Mutations in a minibinder against Orf5 from Cyanobacteriota

Target, Orf5: MKVNGNGRAKILTSDELRRLFSDGFTTPRDRVLFGICLFTGCRVSEALALQTTDIKGETLTFRKSTTKGKLKTRVVDIQPGLAALMADYHPKPGTLFPGMRGVSDRLTRYAADKILRDAAKRIGLEGISTHSFRRTALNQMSSAGIPLRHIQEISGHNDLGTLQRYLEVTPEQRRKAVSVIGF

Starting binder: NLKKLIIKFKKYAKIYRILPDLYEKLTKKYADDDGEGVDQEKFNKAYDEVMKPYIDELEKLQKEIEEEKKKLQ

This is the structural model for those sequences.
């Protein structure tokens, strides 16, 4: 995705997220697509690959082909904010995010990045990409004190070293960490 | 006039269909460490060289199509 300026995708504040989901995105489909990216921390390619059957009760199942030819899955809970977005979206059984009729079976990466770029422009946001949702999710989970191994399980990172690039420990997090030790 | 409109629609659709595949190739070619992001400087340069001419042509065709539609009113 073409992003103005240099550096990594922006981490979004709560106010920026609210504006983006209320005023930036214009359809329930778009809100659910990027809501999945935000509320699960998944890659946009993983969200685009979802089938309606991957939503089972209050969980989403993500699928990834491994280099050994095996299919790996991970299950992520549908938290209330995501459920609220999904309540307005009513796709036919099959591909969760269908493409343009006669062009593709599913929404393409090009189309998804364009939707986000247009949404960002409507609200005057710069420096965001689909990776911004994943970075924001990982940052929020880390700031809430979620153990790194739990974050790894949700995000689907292959190793912790890769995940650590998204995470920093603040002085307050250090103080909180030792404060829970006791009997 | 209808013939001109049909020709412009066909050209538009032909270009529109190649953009997703071309974009996918660019994102894979310039993927960064985590495989979802991109080397943004190199990607932007390649996007301007490869994608933007097609996007500009689509915008031009869209304007021409709207003008031809007005002539048919």
């Amino acid at each position: 995705m073409k992003v103005n300026g240099n550096g990594r995708a922006k981490i979004l504040t709560s106010d920026e997220l609210r504006r983006l989901f209320s005023d930036g995105f214009t359809t329930p489909r778009d809100r659910v697509l990027f809501g999945i990216c935000l509320f699960t921390g998944c890659r946009v390619s993983e969200a685009l690959a979802l089938q309606t059957t991957d939503i089972k009760g209050e969980t989403l199942t993500f699928r990834k082909s491994t280099t050994k030819g095996k299919l790996k899955t991970r299950v992520v809970d549908i938290q209330p904010g995501l459920a609220a977005l999904m309540a307005d979206y009513h796709p036919k059984p099959g591909t969760l995010f269908p493409g343009m009729r006669g062009v593709s079976d599913r929404l393409t990466r090009y189309a998804a990045d364009k939707i986000l770029r247009d949404a960002a422009k409507r609200i005057g946001l710069e420096g965001i990409s689909t990776h911004s949702f994943r970075r924001t999710a990982l940052n929020q989970m880390s700031s809430a004190g979620i153990p790194l191994r739990h974050i790894q399980e949700i995000s689907g990172h292959n190793d912790l070293g890769t995940l650590q690039r998204y995470l920093e420990v603040t002085p307050e997090q250090r103080r909180k960490a030792v404060s829970v030790i006791g009997f | 006039n209808l013939k001109k409109l049909i020709i412009k629609f066909k050209k538009y659709a032909k270009i529109y269909r190649i953009l997703p595949d071309l974009y996918e190739k660019l994102t894979k070619k310039y993927a960064d460490d985590d495989g979802e992001g991109v080397d943004q400087e190199k990607f932007n340069k390649a996007y301007d060289e490869v994608m933007k001419p097609y996007i500009d042509e689509l915008e031009k065709l869209q304007k021409e199509i709207e003008e031809e539609k007005k002539k048919l009113q």

All structures and outcomes were computed rather than measured, with each effect judged from a model of the interface.

Round 1 tested D33E in the binder's loop, where D33 formed a salt bridge with target R165. Predicted binding was weaker, and the variant could not be placed reliably on the target. Glutamate keeps the charge but is one carbon longer, so reach may have mattered.

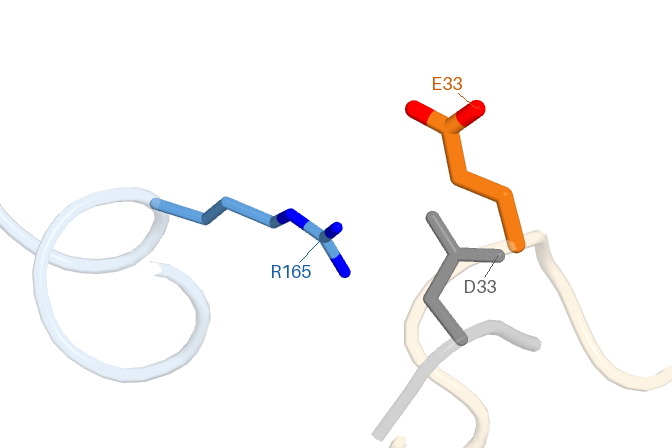
D33E near target R165, with the old side chain in gray, the new one in orange and the target in blue. In every panel, a dashed line is a polar contact in that particular model; the text counts only contacts that most of the models share.

Round 2 made Y23E in the binder's first helix. Y23 lay against target R109, Y110 and D113 and hydrogen-bonded to D113 and the M1 backbone. Predicted affinity decreased, and no dependable binding mode emerged. Glutamate probably lost the ring's packing while bringing a negative charge close to D113.

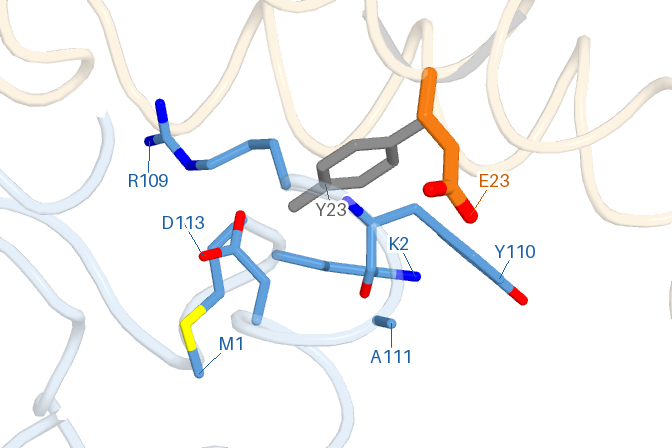
Y23E, overlaid on the earlier pose, with target M1, R109, Y110 and D113.

Round 3 combined E24H, D34Y, Q40F and F43Y. E24 and D34 grazed target R109 and R43, respectively. In the second helix, Q40 touched target V3 and hydrogen-bonded to the M1 backbone, while F43 rested on M1 and K2. The set was predicted to destabilize the complex, and its placement was uncertain. Removing acids near arginines may have contributed, but no single mutation could be blamed.

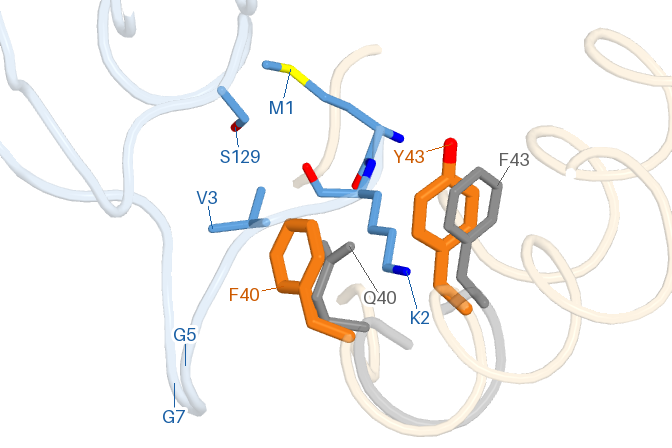
Q40F and F43Y, overlaid on the earlier pose, with target M1, K2 and V3.

Round 4 introduced N44W. N44 contacted target K2 and hydrogen-bonded to the V3 backbone. The variant was predicted to bind worse and had no well-defined position. Tryptophan probably could not reproduce the small amide's hydrogen bond.

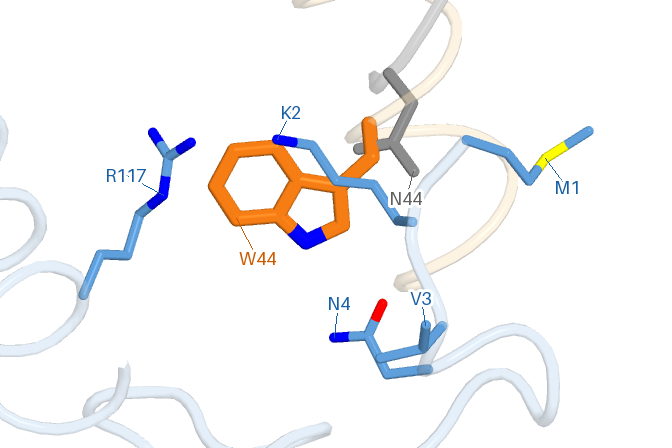
N44W with target K2, V3 and R117.

Round 5 joined D34L, E36F, F43V and Y47F. D34 and E36 lightly touched target R43, and E36 also brushed H131. F43 and Y47 both met target K2, with F43 also on M1. Predicted binding weakened, leaving the arrangement unresolved. Hydrophobic replacements for the loop's acids may have suited this basic surface poorly, although the mutations were not separated.

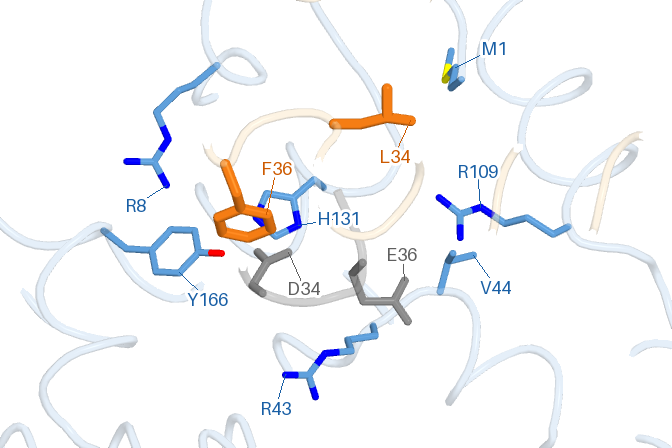
E36F and D34L, overlaid on the earlier pose, with target R8, R43 and H131.

Round 6 tested L19M, at a first-helix residue resting on target Y110. Predicted affinity was essentially unchanged, and the mutation was not kept. Methionine maintained the contact, suggesting that either hydrophobic side chain could cover the ring. Elsewhere, binder R17 gained a hydrogen bond to the target G102 backbone.

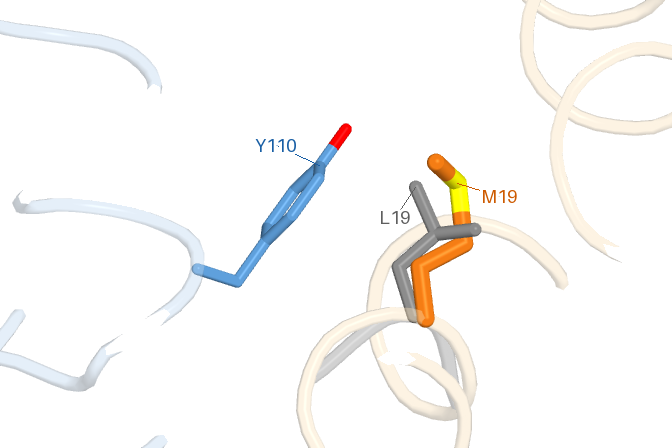
L19M beside target Y110.

Round 7 reversed a loop charge with E36R, where E36 only skimmed target R43 and H131. Predicted binding stayed about the same, so the starting binder remained the best design so far. The binder shifted, leaving R36 in marginal contact with target R165. Binder N44 and Y47 engaged target R117, while Y23 and Q40 lost their bonds to M1. These gains and losses may have offset each other.

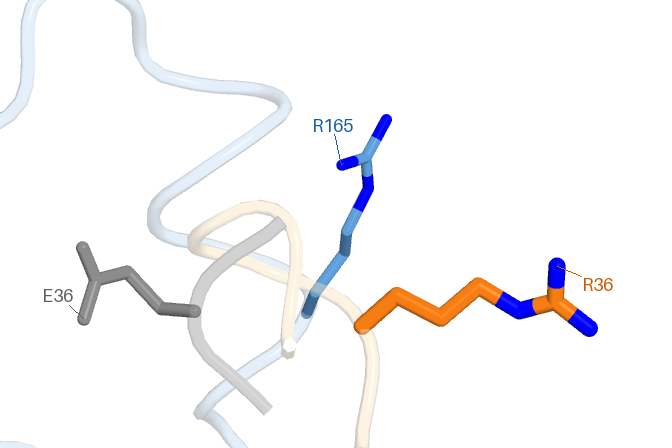
E36R near target R165, with the old binder overlaid on the new pose.

Round 8 made N44L, again replacing the amide that met target K2 and bonded to the V3 backbone. Predicted affinity fell, and the model settled on no clear orientation. Leucine is close to asparagine in size, so this result and N44W together suggested a need for polarity rather than a problem of bulk alone.

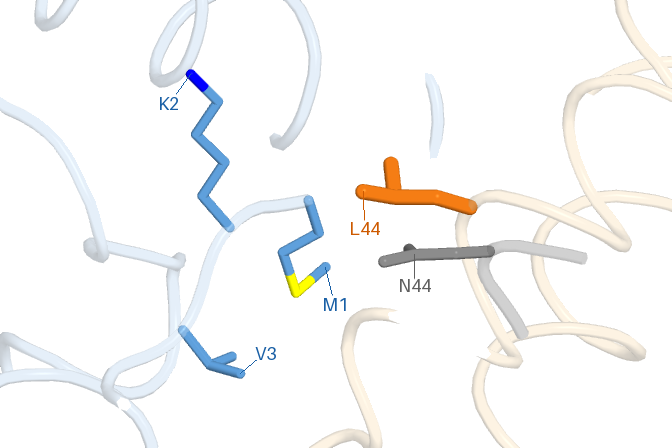
N44L with target M1, K2 and V3.

Round 9 introduced Q40E. Q40 touched target V3 and hydrogen-bonded to the M1 backbone. Predicted affinity increased greatly, and this became the best design so far. In a shifted pose, E40 contacted target V3, G7, R8 and A9, hydrogen-bonded to S129 and made a backbone-to-backbone bond with G7. Binder R17 engaged target G102 and V103, and binder E24 paired with target R109, while contacts with M1 and K2 were lost. The carboxylate probably suited the S129 hydroxyl and the basic surroundings, favoring a better fit across the interface.

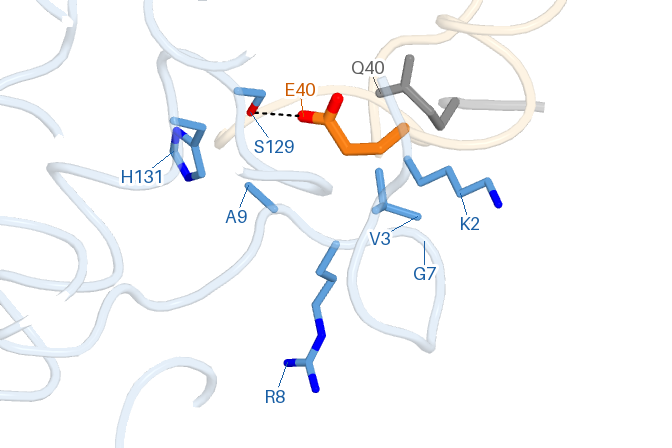
Q40E with target G7, R8, A9 and S129.

Round 10 tested P20N in the first helix, where P20 sat against target T108 and Y110. Predicted binding was stronger, and the mutation was retained alongside Q40E. N20 kept both contacts and added a hydrogen bond to T108, which proline's side chain cannot make and which plausibly explained the gain. Binder Y16 also moved from target M100 to Y110.

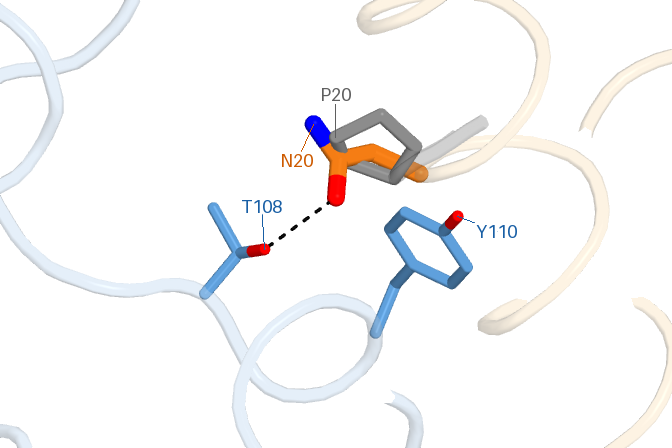
P20N with target T108 and Y110.

Round 11 made K11E, at a first-helix position with no persistent target contact. Predicted affinity held level, and the mutation was dropped. E11 also stayed clear of the target, which probably made its charge unimportant.

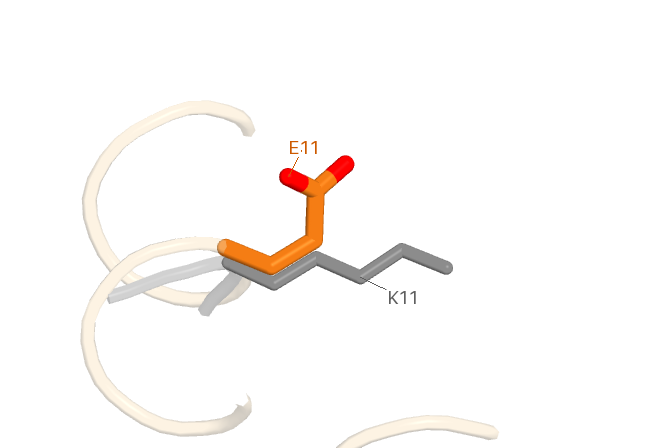
K11E, with no target residue close enough to show.

Round 12 combined L19I, D32N, E36H and V38I. L19 rested on target Y110, D32 had no lasting contact, and V38 grazed target G7 and H131. E36 by now formed salt bridges with target R43 and R134 and touched T162. The variant was predicted to bind far worse. The binder moved, with I19 still on Y110, N32 bonded to the G7 backbone, I38 on V3, and H36 against R165 and Y166. The salt bridges at position 36 disappeared, as did those between binder D34 and target R165, and E40 lost its backbone bond to G7. Losing the E36 charge was a plausible cause, but it was not isolated, and E36R had been neutral before those bridges formed.

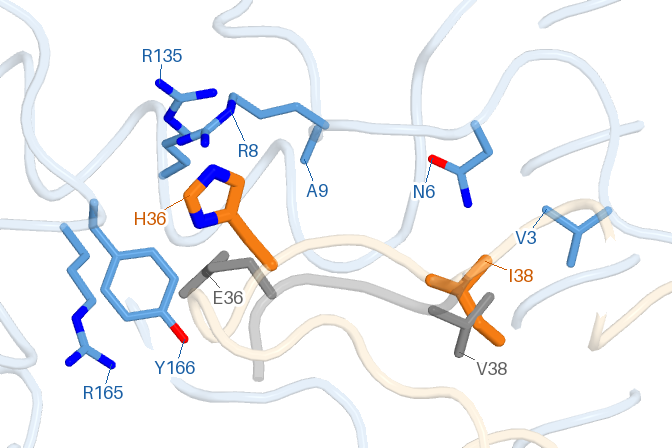
E36H and V38I with target V3, R165 and Y166, the old binder overlaid on the new pose.

Round 13 brought together T27S, D32L, I55V and E59D. T27 brushed target R109, and D32 had no regular partner. In the second helix, I55 lay on target Y110 and K114, and E59 formed a salt bridge with K114. The combination was predicted to stabilize the complex, and all four mutations entered the best design so far. S27 hydrogen-bonded to R109, L32 leaned on target R8, and the shorter V55 and D59 preserved their predecessors' contacts. Binder D34 also gained a salt bridge with R8. Closer engagement of these arginines may have helped, though the credit could not be divided.

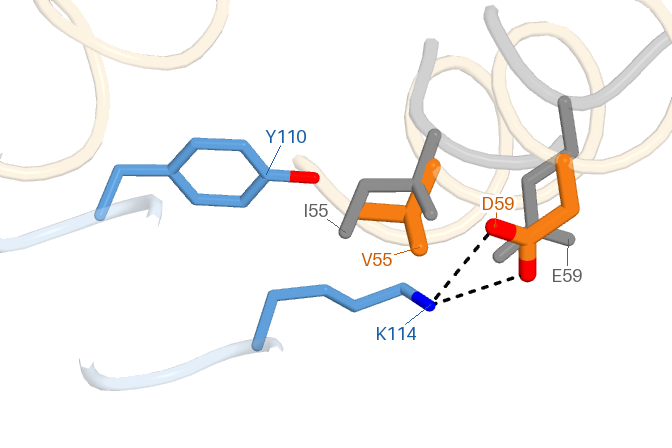
I55V and E59D with target Y110 and K114.

Round 14 tested D39A, at a loop residue only marginally touching target G7. Predicted affinity decreased sharply. A39 made no sustained contact and the binder repositioned, with D33 taking target R109 as a partner while E24 lost it. The slight original contact did not explain so large an effect. D39 may instead have supported the loop's shape or the start of the second helix, as aspartates often do.

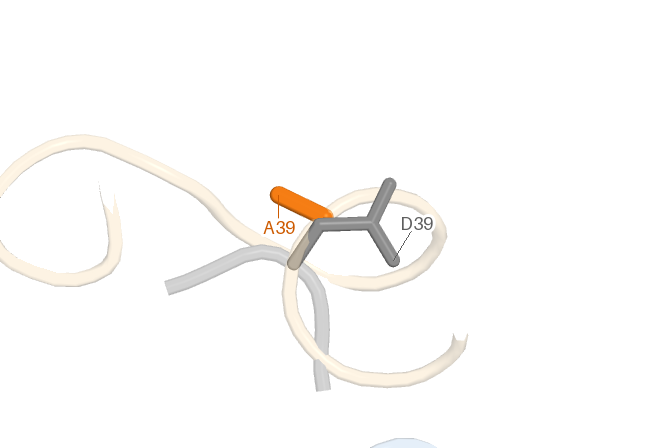
D39A, with the old binder overlaid on the new pose and no target residue close enough to show.

Round 15 made Y12H in the first helix, where Y12 packed against target M100. Predicted binding was similar, and the mutation was not adopted. H12 still met M100, although binder F9 no longer did, suggesting that a smaller ring was adequate.

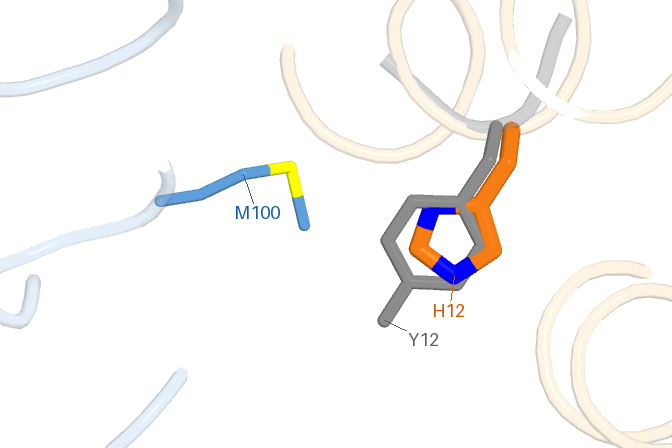
Y12H beside target M100.

The best design overall came from round 13 and carried P20N, T27S, D32L, Q40E, I55V and E59D. It had a confidently modelled interface and was predicted to bind far better than the starting binder.

Final binder: NLKKLIIKFKKYAKIYRILNDLYEKLSKKYALDDGEGVDEEKFNKAYDEVMKPYVDELDKLQKEIEEEKKKLQ

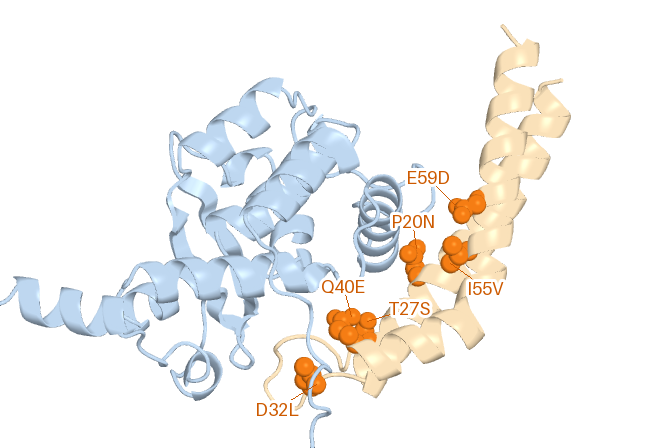
The final complex, with the target in pale blue, the binder in pale orange and side chains differing from the start as orange spheres.

The predictions favored a binder that met this target's basic surface with well-placed acids. The clearest gain came from E40, beside target G7, R8, A9 and S129. In the final model, binder E24 paired with target R109, D34 with R8 and R165, E36 with R43 and R134, and D59 with K114. Aromatic and hydrophobic side chains covered the rest, with binder Y16, L19, Y23, M51 and V55 around target Y110, and F9, Y12 and Y16 on M100. Small hydrogen-bonding residues suited binder position 20, facing target T108, and position 44, which ended up facing R117.

Methionine at binder position 19, histidine at 12 and glutamate at 11 were tolerated without predicted benefit. The predictions argued against glutamate at 23 or 33 and hydrophobic residues at 44, all tested in the starting pose, and, less directly, against stripping acids from 34 and 36. They also strongly favored keeping D39 over alanine, even though it hardly touched the target.